# Nanobody design review: a BetI-type repressor domain

The nanobody covered a largely helical surface on a BetI-type transcriptional repressor C-terminal domain-containing protein from Streptomyces purpureus. Hydrophobic side chains lay among glycines there, alongside several polar and charged residues. All structures and binding outcomes described here were predicted by a model, not measured.

Target sequence: MLEQPPPRAILRACLGGMLPLDDKSRIGHRVSAAYFARAVHDEELRTEAREGIPKLAAFFANLLRQAQDRGEIAADRDPDTEAMLLISLADGLTAYTLLDVQTPERAEELLDQHLGRLFTPADDSPERP

Starting nanobody: QVQLVESGGGLVQAGGSLRLSCAASRRAYSIYYNAWFRQAPGKEREFVAKINVFSGRPTYGDSVKGRFTISRDNAEYLVYLQMDSLKPEDTAVYYCAASLRYFGYYGPEFFDYWGQGTQVTVSS

This is the structural model for those sequences.
């Protein structure tokens, strides 16, 4: 293996996969959305989410901590908070893309704009050139 | 894109065991679920088992519960299906599958990537 990708690249790949960006993936995302709606009303269906989503958030938080340790994210950001916000953003972008409120291209732009703001280097004021 | 390659299929007598393996490509970072499906001639593709990559939680189809075990080596991007107490009814092509979605139904449309399948034949 040449080198592990930077934390931002791994995170972007994961978040991009959560979006309905082409016709084939759109079908799968409709199935997931219908299941989500059912799970809201069905305790058995919710069990997997309660076990899995916190661990996904922890995985994203670890990537964000790595980026923060490398100076790619401001030191005062909370990786755990930002991880859950990213999952929530991807869910919202998916919902409005499936409803044709926005295009897949626009959803991808919004994700990238948010990541660009989050991956603002650790305060480019006084510490470095 | 993710490539999936199954191995370990073959001919086995009823009551026997077999272990299937599925190798994933290096871009497996974004996979949230791995699964096994199977398809017997003239039948629809049937869900066998899935595993949540992050929680490690397995889920099994009713027909294999208690006899099959799904597992994953996260470091090597390897997925296994240990099949015990095999029956002639388990004869099928077994497919490895992967999903980029972190939550959803377990039908074939939920899965984004599929292997080409490996034949398992259980003789009576």
């Amino acid at each position: 293996m040449l080198e592990q990708p930077p934390p931002r690249a791994i995170l972007r790949a994961c978040l991009g996969g959560m979006l309905p960006l082409d016709d084939k993936s759109r079908i799968g995302h409709r199935v997931s959305a219908a299941y989500f709606a059912r799970a809201v009303h069905d305790e058995e269906l919710r069990t997997e989410a309660r076990e899995g989503i916190p661990k996904l958030a922890a995985f994203f938080a670890n990537l964000l901590r790595q980026a923060q340790d490398r100076g790619e994210i401001a030191a005062d950001r909370d990786p755990d908070t930002e991880a859950m916000l990213l999952i929530s953003l991807a869910d919202g972008l998916t919902a409005y893309t499936l409803l044709d409120v926005q295009t897949p291209e626009r959803a991808e732009e919004l994700l990238d704009q948010h990541l660009g703001r989050l991956f603002t280097p650790a305060d480019d004021s006084p510490e470095r050139p | 894109q993710v490539q999936l390659v199954e191995s370990g299929g073959g001919l086995v007598q009823a009551g026997g065991s077999l272990r299937l393996s599925c190798a994933a490509s290096r871009r497996a970072y974004s996979i949230y679920y791995n699964a096994w499906f199977r398809q017997a001639p003239g039948k629809e593709r049937e869900f066998v088992a899935k595993i949540n990559v992050f929680s490690g939680r397995p889920t099994y189809g009713d027909s294999v519960k208690g006899r099959f075990t799904i597992s994953r080596d996260n470091a090597e991007y390897l997925v296994y299906l240990q099949m015990d107490s095999l029956k002639p009814e388990d004869t099928a092509v077994y497919y490895c599958a992967a999903s980029l979605r972190y939550f959803g139904y377990y039908g074939p449309e939920f899965f984004d990537y599929w292997g080409q399948g490996t034949q398992v034949t259980v003789s009576s």

Numbering runs sequentially along each chain, without an antibody scheme. Each variant was made from and compared with the incumbent, the best design up to that point. Edits always refer to the binder.

## 1. S55Y

S55 in CDR2 rested against target E51. With tyrosine there, the variant came out behind in the prediction. Y55 reached target E51, G52 and K55 and hydrogen-bonded to E48, but binder Y33 lost its own bond to E48. The larger side chain may have disturbed an existing polar arrangement.

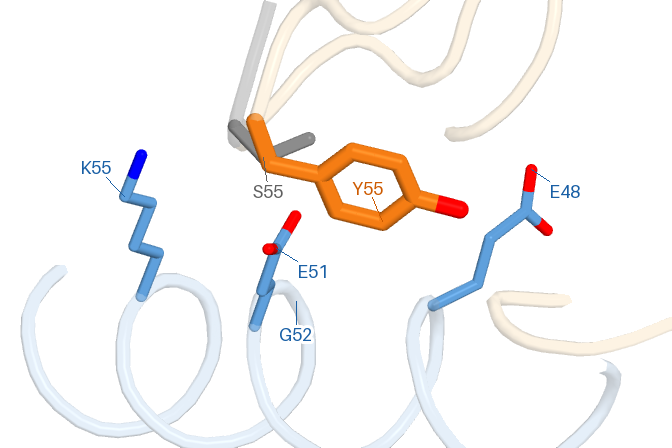
S55Y beside target E48, E51, G52 and K55, with the old side chain gray, the new one orange and target residues blue. Throughout, dashed lines are the polar contacts of just the one model drawn; the text follows the consensus of the predictions, so the two can differ.

## 2. Y105G/G107E

In CDR3, Y105 lay against target V31 and Y35, while G107 had no steady contact. The pair came out ahead in the prediction and was kept. G105 only grazed target Y35, but E107 packed against it and formed a hydrogen bond. Binder Y102 also gained target I87, and binder F110 gained V31. The loop may have settled better, though neither edit was tested alone.

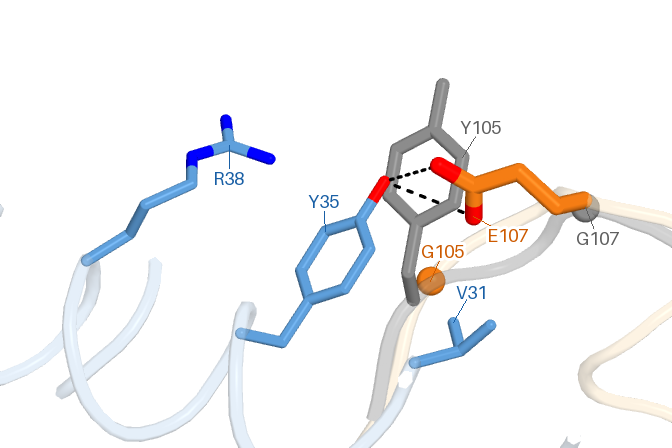
Y105G/G107E with target V31, Y35 and R38.

## 3. S30I

S30 in CDR1 touched target C14. Isoleucine finished about level in the prediction, so the incumbent stayed. I30 added contact with target A13, while binder E107 lost its hold on target Y35, possibly offsetting the gain.

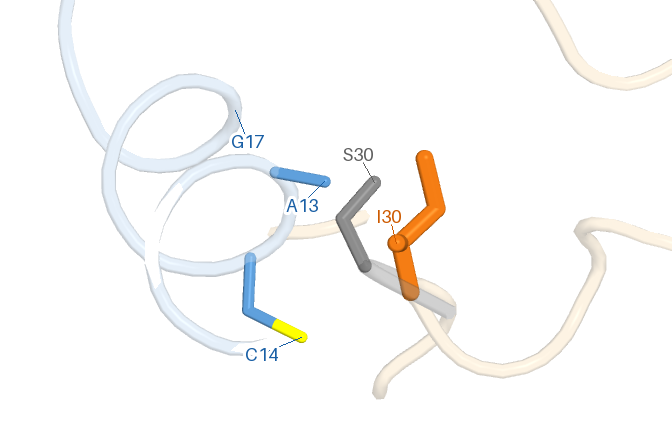
S30I near target A13, C14 and G17.

## 4. R26E/R101Q/E107L

R26 in CDR1 had no steady partner. R101 in CDR3 lay along target G28 and H29, hydrogen-bonding to the G28 backbone and S32, and E107 bonded to target Y35. The prediction put this variant roughly even with the incumbent, which remained. E26 made no lasting contact, Q101 bonded to the target H29 backbone, and L107 met V31. Glutamine may have preserved enough of arginine's polar role.

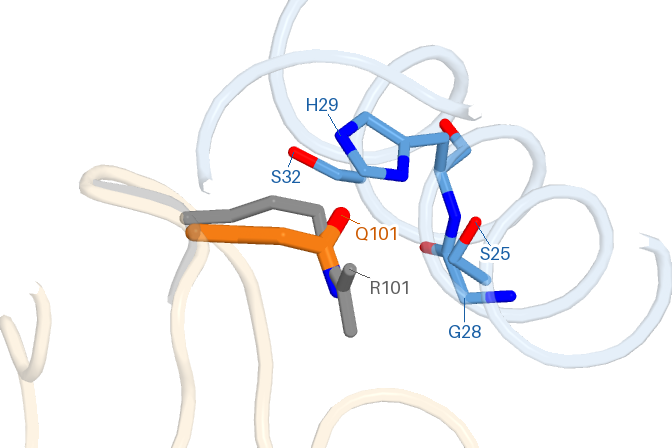
R101Q among target S25, G28, H29 and S32.

## 5. R26S/E107S

R26 lacked a stable contact, whereas E107 packed against and bonded to target Y35. The two serines made little difference to the prediction and were not kept. S26 stayed unengaged, S107 merely brushed target V31, and binder F110 lost V31. The bond to Y35 therefore appeared dispensable.

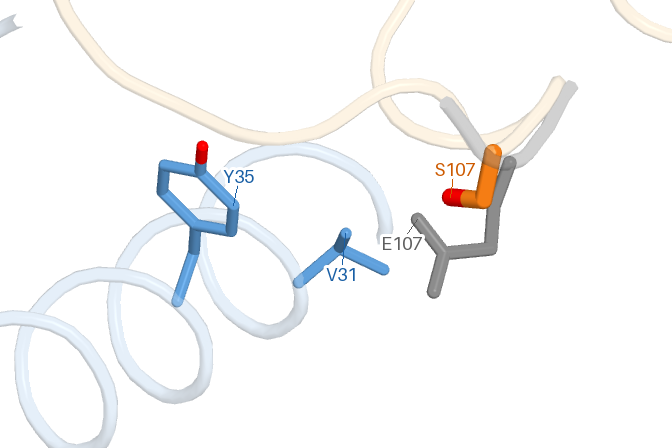
E107S beside target V31 and Y35.

## 6. Y32F/R101L/E107G

Y32 in CDR1 touched target L56, R101 bonded to target G28 and S32, and E107 held target Y35. This combination came out far behind in the prediction. F32 added target M18, but L101 packed without hydrogen bonds and G107 lost contact. Binder S30, S55 and L100 also parted from target C14, E51 and G17, respectively. Losses in all three loops suggested a wider shift that could not be assigned to one edit.

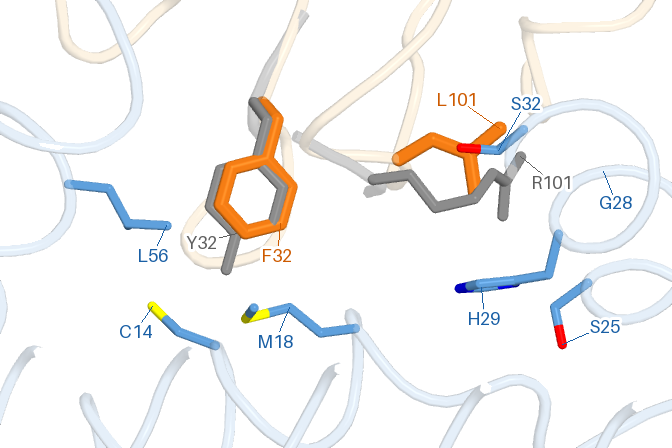
R101L and Y32F with target C14, M18, S25, G28, H29, S32 and L56.

## 7. Y32F

Y32, resting on target L56, was here edited alone. The variant came out ahead in the prediction and became the incumbent. F32 contacted target C14, M18 and L56, and binder F103 gained target L45 and E48. Removing the hydroxyl probably suited this nonpolar patch. The previous setback thus pointed to R101L, E107G or the combination.

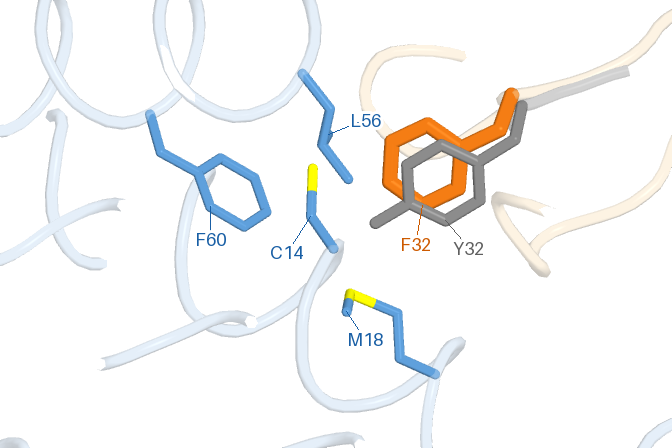
Y32F among target C14, M18, L56 and F60.

## 8. R57G/R101S/G105S

R57 in CDR2 touched target E48 and formed a salt bridge with E51. R101 bonded to the target G28 backbone, and G105 skimmed target V31 and Y35. In the prediction, the variant fell far behind. G57 made no steady contact and S101 only faint ones, although S105 packed against target Y35. Losing the polar links of one or both arginines was a plausible cause, but no edit was isolated.

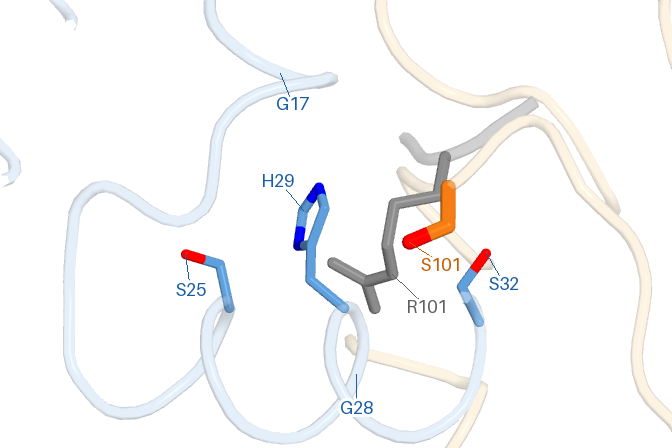
R101S with target G17, S25, G28, H29 and S32.

## 9. S30I/Y33A/F54W

In CDR1, S30 touched target A13 and C14, and Y33 bonded to target E48. F54 in CDR2 covered target K55, L56 and F59. The prediction placed this variant ahead, and all three edits were carried forward.

I30 kept the same partners, A33 had none, and W54 extended to target G52. Target E48 gained hydrogen bonds from binder S55 and, through its backbone, Y102, while losing a salt bridge with binder K50. The broader ring or the rearrangement around E48 may have helped, but their effects were not separated.

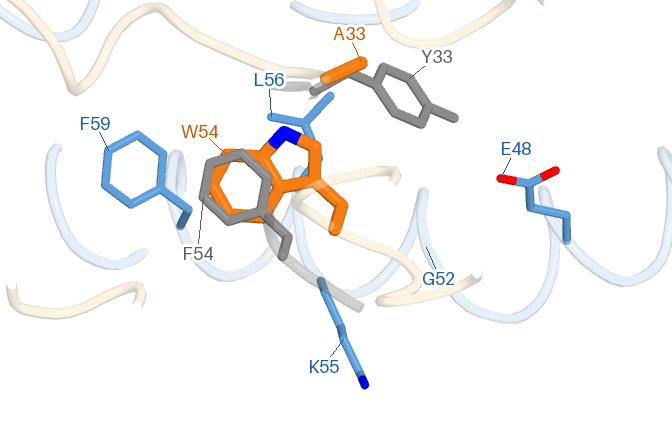
F54W and Y33A near target E48, G52, K55, L56 and F59.

## 10. Y106W

Y106 in CDR3 made only glancing contact with target Y35. Tryptophan came out about level in the prediction and was not adopted. It too only grazed Y35, so the larger ring apparently found little extra surface.

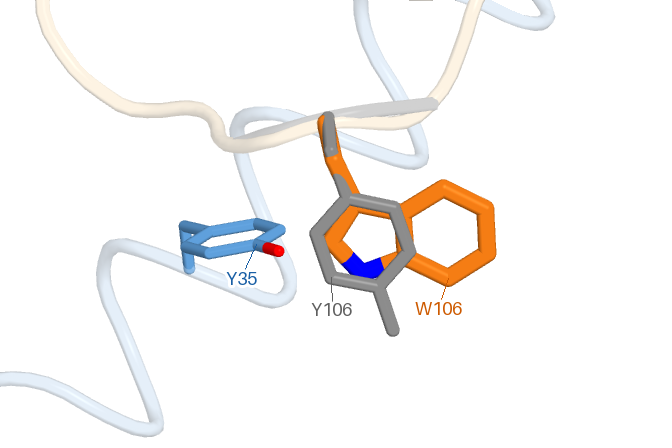
Y106W beside target Y35.

## 11. F32V

F32 sat against target C14, M18 and L56. Valine roughly tied in the prediction, leaving the incumbent in place. V32 had no steady contact, while binder F103 gained target A39. The earlier benefit of Y32F may therefore have owed more to removing the hydroxyl than to ring packing.

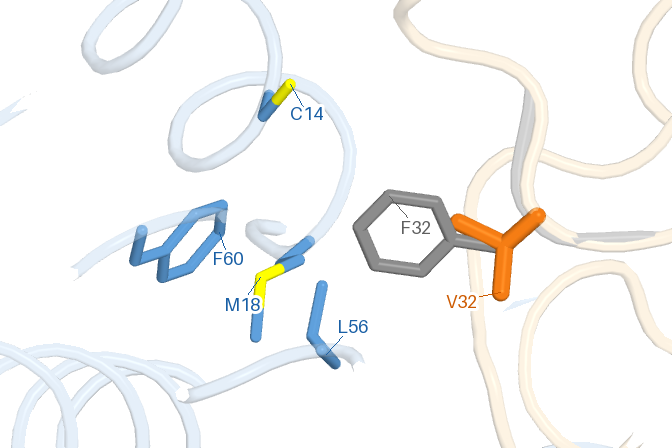
F32V with target C14, M18, L56 and F60.

## 12. Y102W

Y102 in CDR3 hydrogen-bonded to the backbone of target E48 and G52 and lay against A49, G52 and I53. The edit left the design behind in the prediction. W102 retained the packing partners but neither bond, suggesting that tyrosine's hydrogen bonding mattered more than added aromatic area.

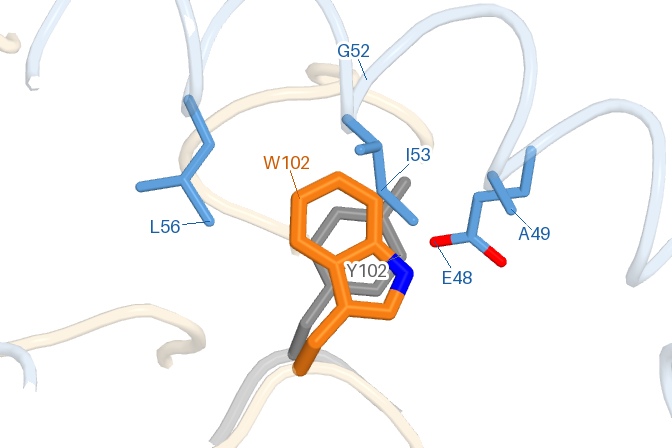
Y102W against target E48, A49, G52, I53 and L56.

## 13. L100F/G104A

In CDR3, L100 rested on target G17, and G104 brushed target Y35. Together the edits came out behind in the prediction. Both new residues kept those contacts, but binder F103 exchanged target A49 and I53 for S32 and A39. Added bulk or lost glycine flexibility may have displaced that ring.

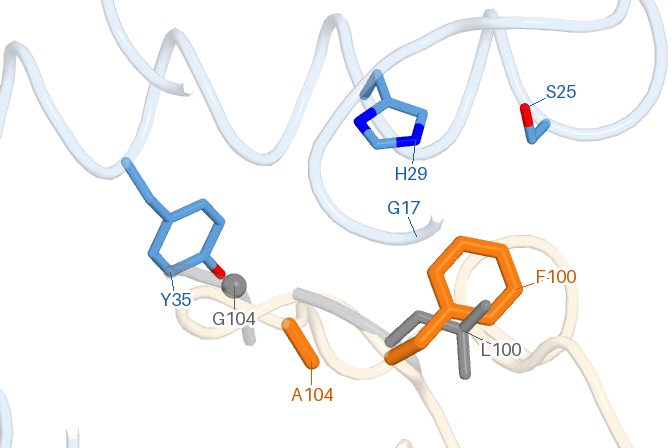
L100F/G104A near target G17, S25, H29 and Y35.

## 14. F32Y/Y102L/F103Y

F32 touched target C14, M18 and L56, and Y102 bonded to the target backbone at E48 and G52. F103 contacted target Y35, F36, A49 and I53, with its own backbone bonded to S32. The prediction put the variant behind the incumbent.

Y32 lost target C14, and L102 lay against target M18, I53 and L56 without hydrogen bonds. Y103 gained a bond to target D91 but lost Y35. Earlier single edits made the changes at 32 and 102 plausible liabilities, leaving the effect of F103Y uncertain.

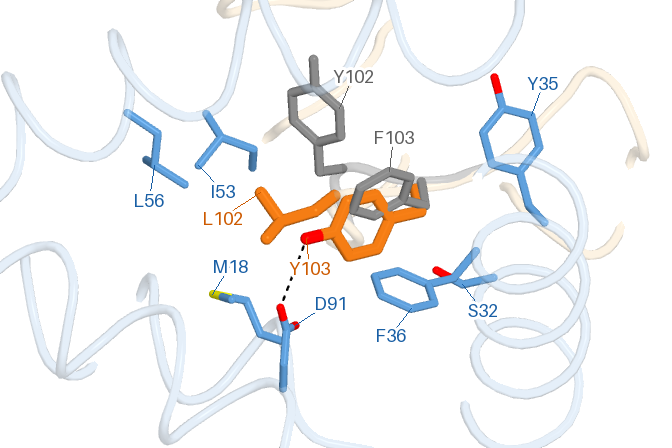
F103Y and Y102L among target M18, S32, Y35, F36, I53, L56 and D91.

## 15. Y29R/Y102K

Y29 in CDR1 covered target P5 and I10, while Y102 held the target backbone at E48 and G52. This pair finished far behind in the prediction. R29 left its patch and only grazed target G17. K102 formed a salt bridge with target D91 but lay among M18, I53 and L56, without the backbone bonds. Charge probably suited one or both hydrophobic sites poorly.

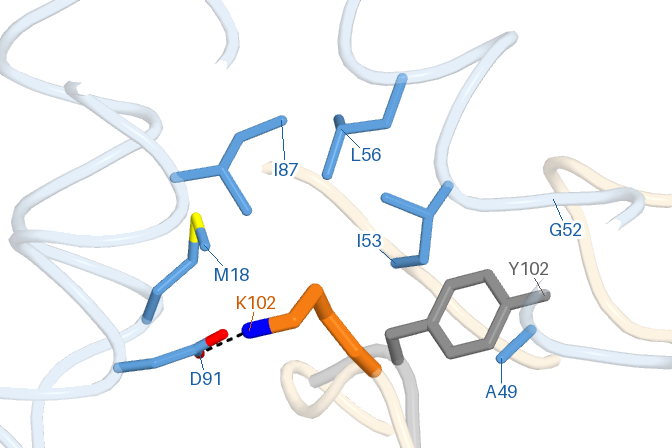
Y102K with target M18, A49, G52, I53, L56, I87 and D91.

## The final design and what the target favors

Variant 9 was the best overall and came out far ahead of the start in the prediction, with a confidently modelled interface. It carried S30I/Y32F/Y33A/F54W/Y105G/G107E.

Final nanobody: QVQLVESGGGLVQAGGSLRLSCAASRRAYIIFANAWFRQAPGKEREFVAKINVWSGRPTYGDSVKGRFTISRDNAEYLVYLQMDSLKPEDTAVYYCAASLRYFGGYEPEFFDYWGQGTQVTVSS

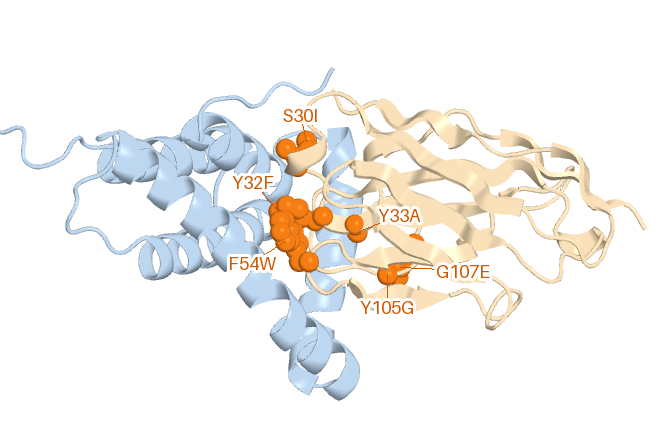
The final complex, with the target pale blue, the binder pale orange and side chains that differ from the start as orange spheres.

The predictions favored hydrophobic coverage combined with hydrogen bonds to the target backbone. In CDR3, that meant tyrosine at 102 against target E48 through I53, with binder F103 beside target Y35 and F36. Position 101 appeared to suit a long hydrogen-bonding side chain, arginine or glutamine, near target G28 and H29.

The favored design also placed W54 over target G52, K55, L56 and F59, Y29 over P5 and I10, and R57 opposite E51, although these binder positions were tested only in combinations. At binder 32, nonpolar phenylalanine or valine served about equally. Binder positions 26, 30, 106 and 107 tolerated change.

The predictions disfavored tyrosine at binder 32 or 55 and every variant that replaced Y102. They also went against combinations that enlarged 100 and 104, removed the hydrogen bonding at 101, or put positive charge at 29 and 102.